The starting design is a 65-residue helical minibinder that sits against a bacterial DUF3168 domain-containing protein.

Target sequence: MSTIAAPALVAVDAVLRDAGLTAGIRRPSQYPPDGFVVYFLNGGGDPTRVTQDVRIELEGWGPDVLTAIGHLDRARGALHAATGTHGIRRVENVEGPADLPTGEEDWTRFTATVRITMRTPTT

Starting binder sequence: MRKFKNFEDVLQAIRDAYKNGEIVSNEELDYMQQFAYENVPFTSEGLKKYAEILMIVEEYRRRNA

The two are predicted to dock like this:
Amino acid sequence: MSTIAAPALVAVDAVLRDAGLTAGIRRPSQYPPDGFVVYFLNGGGDPTRVTQDVRIELEGWGPDVLTAIGHLDRARGALHAATGTHGIRRVENVEGPADLPTGEEDWTRFTATVRITMRTPTT
Amino acid sequence: MRKFKNFEDVLQAIRDAYKNGEIVSNEELDYMQQFAYENVPFTSEGLKKYAEILMIVEEYRRRNA
């Protein structure tokens, strides 16, 4: 069912941090001034339970456009480069990058969606 | 509904419930999961602990089905 959600989040976090990115599944209480990445499962969509595909929303955050999209681009690049590690079999860009307003005047966010194929757990 | 002080509190609560074979309703599981999400530290260790919570919650949801 959702048995790949936890492994997928662990894999994504490890990949992003190995790449030197400040990242988490939720905005921190205090924003790192050099920017950061938020990632989360994009729930719903695919009705099949047997696929090991997960959709991950990535958000690059920064105090300006170049910092925000730079974080997003580094996050996607890191995930693609990590194919074959952490149980990741394939990474595909699905959508974005796109400007997504933050509601905060001093902060910019860009978002993209990737589809990650995880290695199937053995029974 | 039980109130939790922080992320470590909800983590310990779900661990203890699971270890002790306690019955936890889907409504309470939803609350614990949301609280954990809202309070997870912005660190690798926090993420790993959050993932543990997700795994326990999924097991409970399967048992409760």
């Amino acid at each position: 069912m959702s048995t790949i959600a936890a492994p997928a989040l662990v894999a994504v976090d490890a990949v992003l941090r190995d790449a030197g990115l400040t990242a988490g599944i939720r905005r921190p209480s205090q924003y790192p001034p050099d920017g950061f990445v938020v990632y989360f499962l994009n729930g719903g969509g695919d009705p099949t339970r047997v696929t090991q595909d997960v959709r991950i929303e990535l958000e690059g955050w920064g105090p300006d456009v170049l910092t925000a999209i730079g974080h997003l681009d580094r996050a996607r690049g890191a995930l693609h480069a990590a194919t074959g590690t952490h149980g990741i079999r394939r990474v595909e860009n699905v959508e974005g990058p796109a400007d997504l307003p933050t509601g905060e005047e001093d902060w910019t966010r860009f978002t993209a969606t990737v589809r990650i194929t995880m290695r199937t757990p053995t029974t | 509904m039980r109130k939790f002080k922080n992320f470590e509190d909800v983590l310990q609560a779900i661990r203890d419930a699971y270890k002790n074979g306690e019955i936890v309703s889907n409504e309470e599981l939803d609350y614990m999961q949301q609280f954990a999400y809202e309070n997870v530290p912005f660190t690798s260790e926090g993420l790993k602990k959050y993932a543990e919570i997700l795994m326990i919650v999924e097991e409970y949801r399967r048992r409760n089905a």

These structures and their outcomes all come from computational prediction, and no binding has been measured.

The binder's third helix lies along a target helix: Leu47, Tyr50, Leu54 and Met55 cover a nonpolar strip formed by the target's Ala6, Leu9 and Val10 and the neighbouring Ile25. Binder Ser44 hydrogen-bonds to target Asp13, and binder Glu58 rests against target Ser2. From the second helix, Tyr37 and Glu38 hydrogen-bond to a target loop at Ile25 and Arg26. The binder's Val40 and Phe42, between these helices, lie against the same loop.

## Trial 1: A51P+L54F

The A51P+L54F substitutions are predicted to reduce affinity for the target sharply. Binder Ala51 only grazes target Ala6 and Val10, while Leu54 rests on Ala6. The variant has no reliable placement, so its contacts are unknown. Proline may disrupt the third helix, or phenylalanine may crowd the interface. The starting sequence remains the working design.

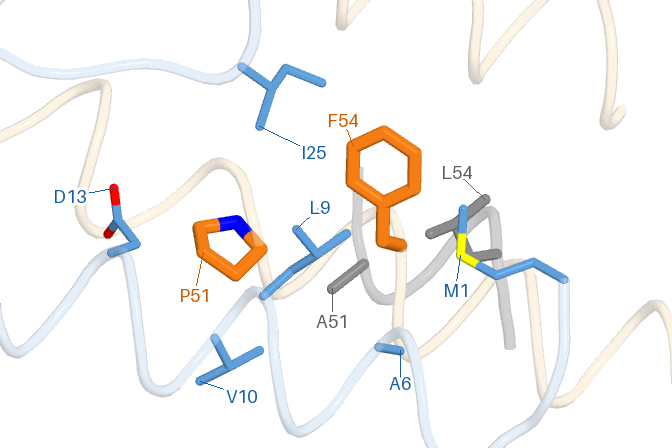
A51P+L54F near target Ala6, Leu9 and Val10, with old side chains in gray, new ones in orange and target residues in blue. In every panel, a dashed line is a polar contact in that particular model; the text goes by what most predictions agree on, which may be fewer bonds.

## Trial 2: N39H+F42D

The predicted affinity class for N39H+F42D is compromised. Binder Phe42 spreads over target Thr22, Ala23, Gly24, Arg26, Pro28 and Phe36. Asp42 covers only Gly24 and Ile25, though it hydrogen-bonds to the backbone of Ile25 and Arg26. His39 brushes Arg26, where Asn39 had no stable contact. The binder shifts, adding hydrogen bonds from Val40 and Ser44 but loosening the packing of Tyr37 and Val40. The polar gains apparently fail to repay the lost packing, and neither mutation is kept.

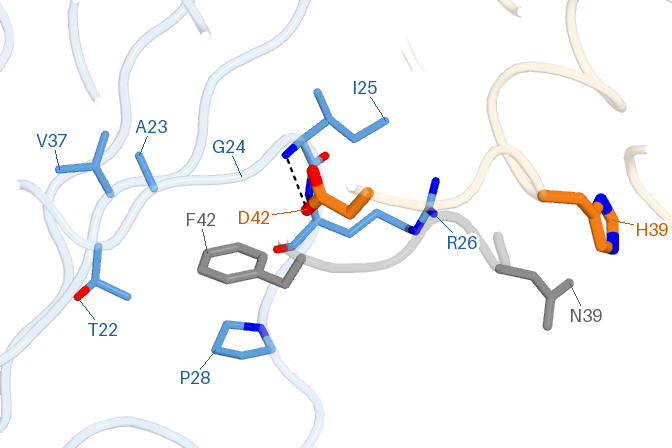
N39H+F42D beside target Gly24, Ile25, Arg26 and Pro28.

## Trial 3: L47G+A51E

In the L47G+A51E variant, predicted recognition of the target is far poorer than in the working design. No dependable pose emerges. Glycine removes the side chain that meets target Leu9, Val10, Asp13 and Ile25, and glutamate brings a charge next to Ala6 and Val10. Either could spoil a mostly nonpolar interface, and both are discarded.

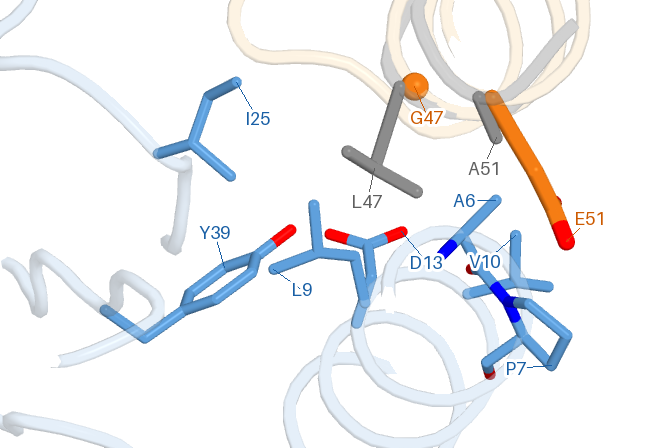
L47G+A51E laid onto the earlier design's pose, near target Ala6, Leu9, Val10 and Ile25.

## Trial 4: Y37G+L47F+Y50E

The Y37G+L47F+Y50E substitutions greatly reduce predicted affinity, and the variant cannot be placed with confidence. The binder's Tyr37, Leu47 and Tyr50 all touch target Ile25. Deleting one ring, exchanging another for a charge and enlarging the leucine plausibly dismantles that cluster, although the blame cannot be divided. The working design stays as it is.

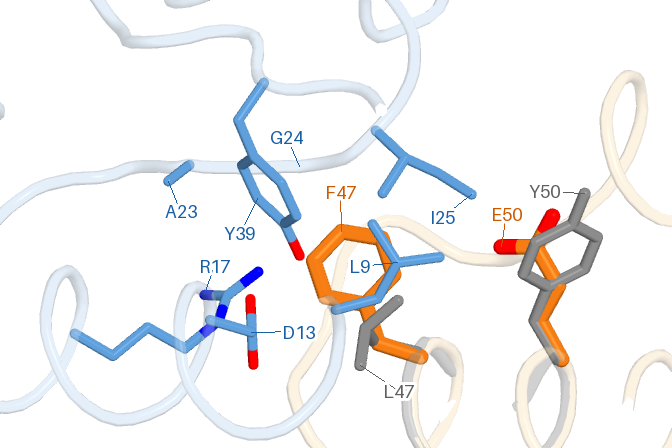
L47F+Y50E laid onto the earlier design's pose, near target Leu9, Asp13 and Ile25.

## Trial 5: G46A+L47V+E58D

The computed affinity class for G46A+L47V+E58D is improved. Binder Val47 keeps leucine's contacts with target Asp13 and Ile25 but gives up Leu9 and Val10. Asp58 meets target Thr3 instead of Ser2. Position 46 has no lasting target contact in either form, though alanine generally stabilizes a helix relative to glycine. The contacts do not single out a cause. All three mutations enter the working design.

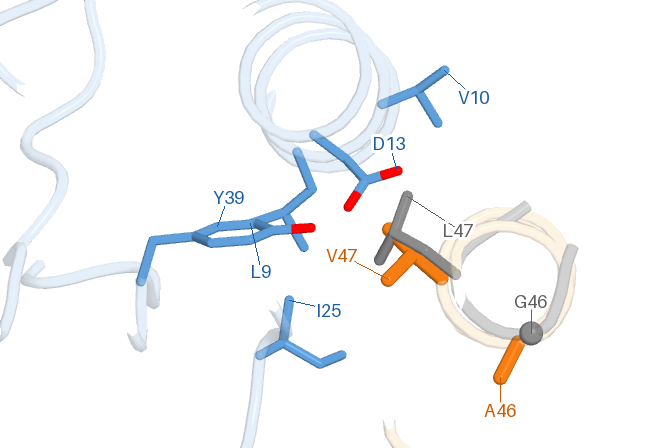
G46A+L47V beside target Leu9, Val10, Asp13 and Ile25.

## Trial 6: F42D+V47L

With F42D+V47L, modelled recognition of the target is poorer than in the working design. Binder Asp42 forms a salt bridge with target Arg17 but abandons the loop surface that phenylalanine covers. Leu47 regains target Leu9, and backbone hydrogen bonding to target Arg26 passes from Glu38 to Tyr37 and Val40. A salt bridge near solvent may be worth less than a buried ring, but the leucine could also contribute. Neither is retained.

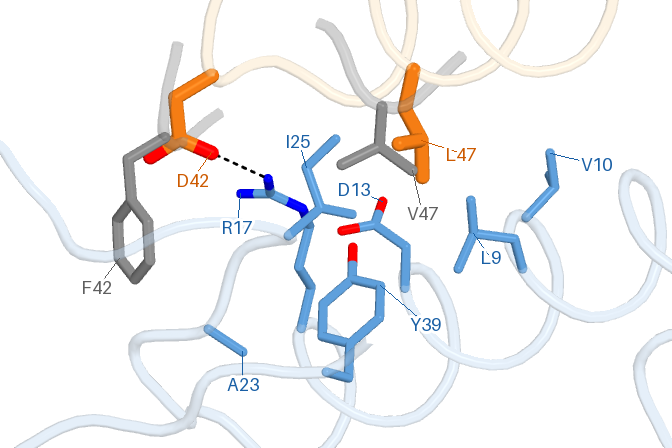
F42D+V47L with target Leu9, Asp13, Arg17 and Ile25.

## Trial 7: Y37F+L54A+D58G

The Y37F+L54A+D58G substitutions are expected to weaken affinity considerably. Binder Phe37 lies against target Ile25 but lacks the hydroxyl that lets tyrosine hydrogen-bond to its backbone. Ala54 trades target Ala6 for Met1, and Gly58 leaves Thr3 and merely skims Met1. Binder Glu38 also loses its packing against Arg26. Trimming both parts of the interface probably explains the drop, and the variant is set aside.

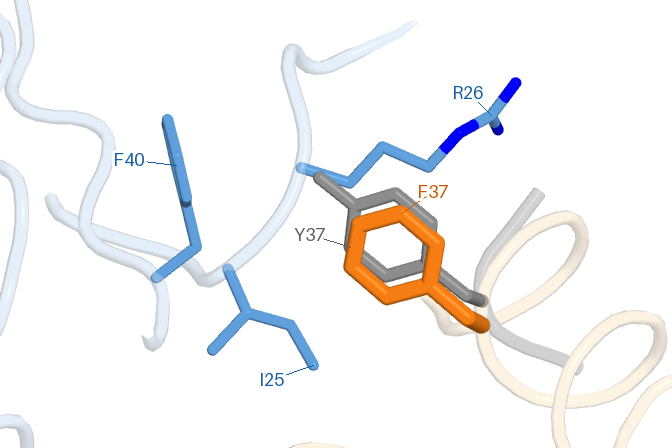
Y37F beside target Ile25 and Arg26.

## Trial 8: A51I+M55F

For A51I+M55F, the predicted affinity class is severely compromised. In the working design, binder Ala51 and Met55 both sit against target Ala6. The replacements are nonpolar, yet no credible pose results. A branched side chain and a rigid ring may hold the two helices too far apart. Both are rejected.

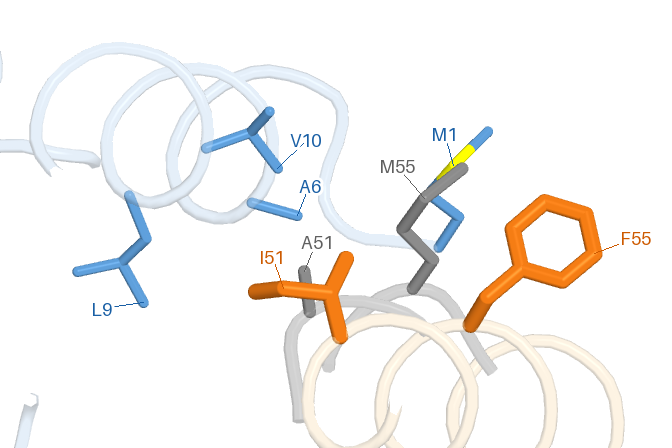
A51I+M55F near target Ala6, Leu9 and Val10.

## Trial 9: Y50V+A51G

In the Y50V+A51G variant, computed recognition falls far below that of the working design, with no trustworthy placement. Valine has less reach than the binder tyrosine that spans target Leu9 and Ile25. Glycine removes the methyl group facing Ala6 and makes the helix more flexible. Hollowing out this face seems no better tolerated than crowding it, and neither mutation is kept.

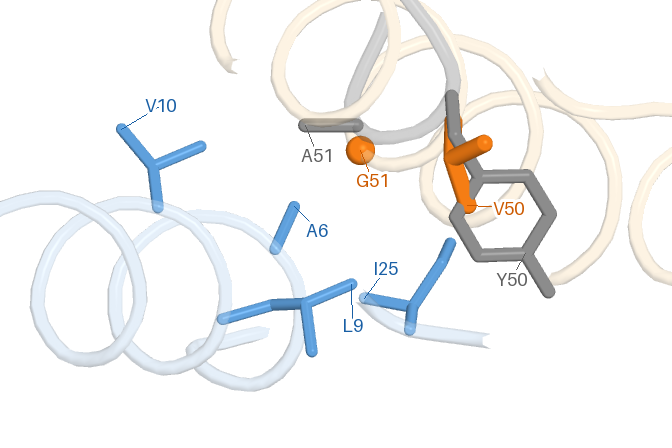
Y50V+A51G near target Ala6, Leu9 and Ile25.

## Trial 10: Y18F+I23T+V47L

The Y18F+I23T+V47L substitutions reduce predicted affinity for the target. Binder positions 18 and 23 have no persistent target contact before or after. Leu47 adds target Val10 to the Asp13 and Ile25 that valine touches, while Glu38 stops packing against Arg26. The contacts give no clear explanation, and the other two mutations might act through the binder's fold. The working design keeps Val47 and is otherwise unchanged too.

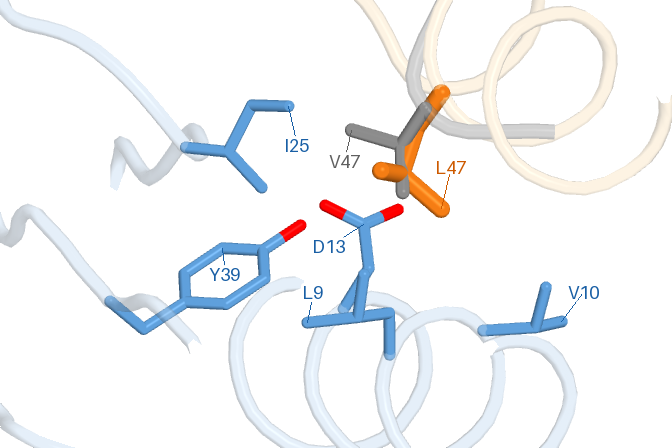
V47L beside target Val10, Asp13 and Ile25.

## Trial 11: Q34R+K48L

The expected affinity class for Q34R+K48L is improved. Binder Lys48 only skirts target Val10, whereas Leu48 settles against it, plausibly extending the nonpolar patch. Position 34 makes no regular target contact as either glutamine or arginine. Binder Val40 gains packing against target Arg26 as Glu38 loses it, and Ser44 loses packing against Arg17. Leucine offers the more visible explanation but is not tested alone. Both mutations are carried forward.

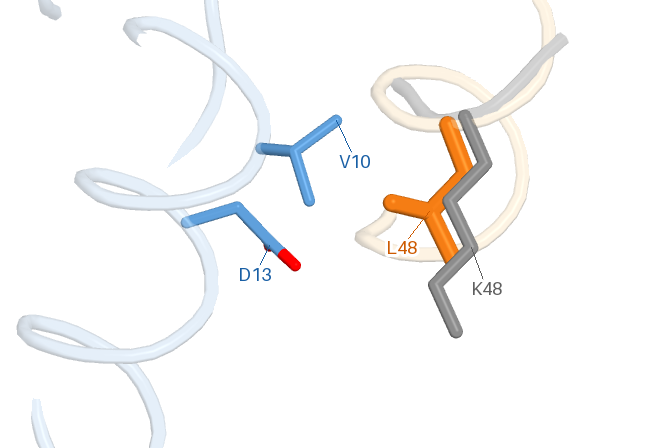
K48L beside target Val10 and Asp13.

## Trial 12: S44D+M55N

Predicted recognition of the target by S44D+M55N is much poorer than in the working design. Binder Ser44 hydrogen-bonds to target Asp13 and Arg17. Asp44 only leans on Arg17 and probably puts a negative charge too near Asp13. Polar Asn55 hardly reaches target Ala6, which methionine covers. Binder Val47 picks up Leu9 and Val10, but Tyr37 loses its hydrogen bond to Ile25. The pair is dropped.

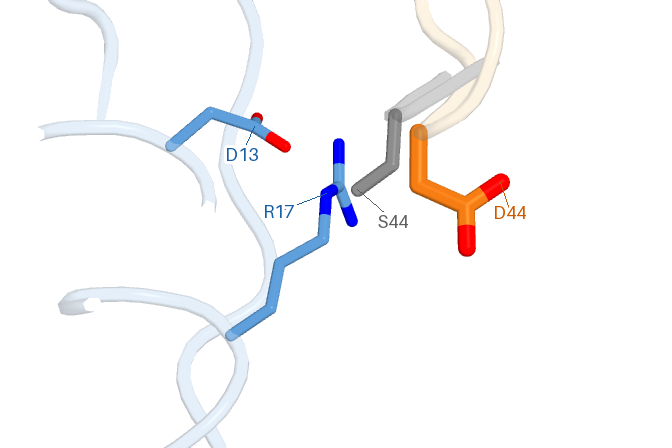
S44D between target Asp13 and Arg17.

## Trial 13: V40M+A51M

The V40M+A51M substitutions cause a large fall in predicted affinity and leave the pose unresolved. Binder Val40 fits against target Ile25 and Arg26, and Ala51 against Ala6. Methionine is flexible, but it may still be too long for one or both spaces. The working design retains its shorter side chains.

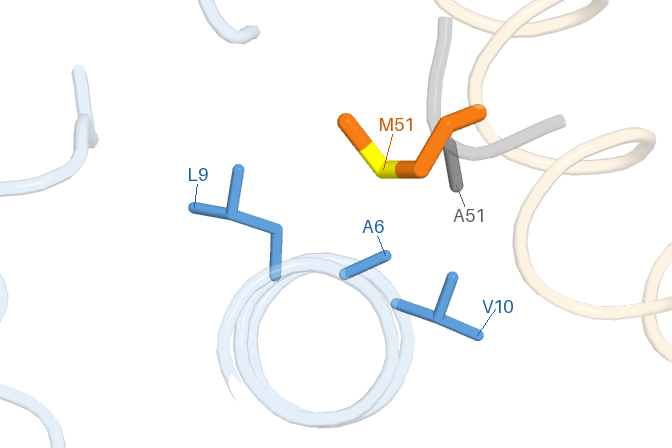
A51M near target Ala6, Leu9 and Val10.

## Trial 14: F42D+L48K

The modelled affinity class for F42D+L48K is strongly compromised. Binder Asp42 again pairs with target Arg17 and uncovers Thr22, Ala23, Gly24, Pro28 and Phe36. Backbone bonding to Arg26 again moves from Glu38 to Tyr37 and Val40. Lys48 still contacts target Val10, though it brings a charge to that patch. Every variant with Asp42 has fared worse, which points to the lost ring without isolating it. Neither mutation is adopted.

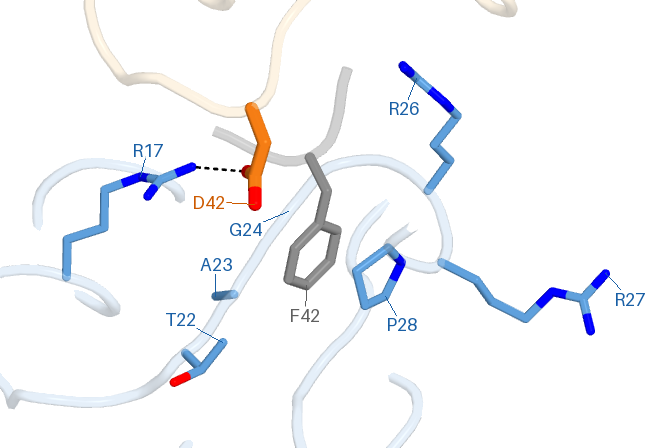
F42D with target Arg17, Thr22, Ala23, Gly24 and Pro28.

## Trial 15: F42L+A51E

In the F42L+A51E variant, predicted recognition is far weaker than in the working design, and no convincing pose appears. Leucine keeps binder position 42 nonpolar but offers the target loop less surface. Glu51, which puts a charge opposite target Ala6, also appears in trial 3 with the same result, so this says little about leucine itself. Both are discarded.

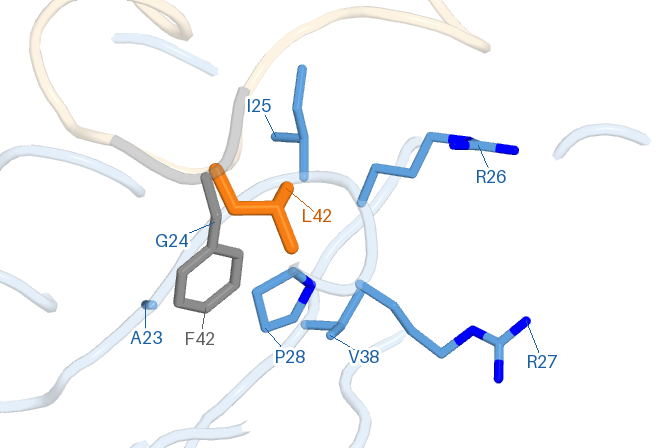
F42L laid onto the earlier design's pose, near target Ala23, Gly24, Arg26 and Pro28.

## Trial 16: L11V+A65Q

The L11V+A65Q substitutions are predicted to enhance affinity for the target. Binder position 11 lies in the first helix and position 65 at the C-terminus. Neither holds a target contact before or after, so the interface does not explain the gain. Both join the working design.

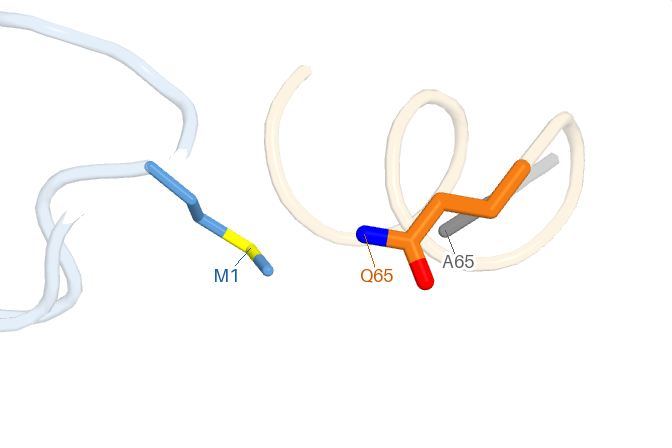
A65Q shown with target Met1.

## What this target wants from a binder

The best design overall carries L11V+Q34R+G46A+L47V+K48L+E58D+A65Q. It has a confidently modelled interface and far better predicted affinity than the start.

Final binder sequence: MRKFKNFEDVVQAIRDAYKNGEIVSNEELDYMQRFAYENVPFTSEAVLKYAEILMIVDEYRRRNQ

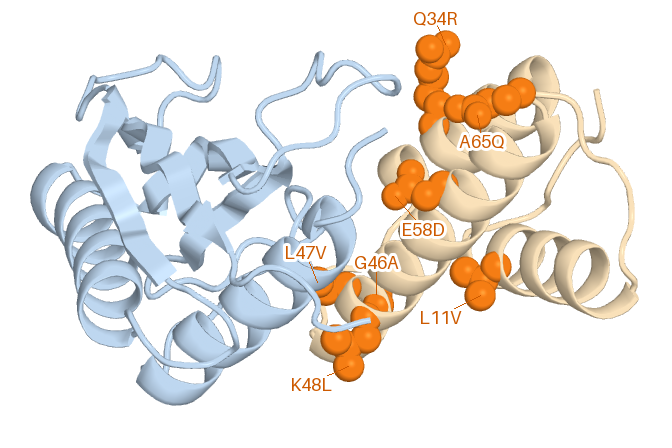
The final complex, with the target in pale blue, the binder in pale orange and side chains that differ from the start as orange spheres.

Mutations were always tested in groups, so preferences at single positions are inferences. At the target loop, the predictions favor a broad aromatic ring at binder position 42, a compact nonpolar residue at 40, and tyrosine at 37, whose hydroxyl reaches the backbone of target Ile25. Binder Glu38 holds target Arg26 through its own backbone. At the polar edge, they favor a small, neutral hydroxyl at 44 to bridge target Asp13 and Arg17.

Along the target helix, they favor closely fitted, largely nonpolar binder side chains: Val47 against Asp13 and Ile25, Leu48 against Val10, Tyr50 across Leu9 and Ile25, and Leu54 and Met55 around Ala6. Binder Ala51 also faces Ala6, and every variant replacing it, whether with something larger, smaller, charged or helix-breaking, loses a reliable pose.

The predictions argue against acidic residues at binder positions 42, 44, 50 and 51, extra bulk opposite target Ala6, and stripping away the side chains that surround target Ile25. In these models, a new salt bridge or hydrogen bond does not make up for lost nonpolar fit.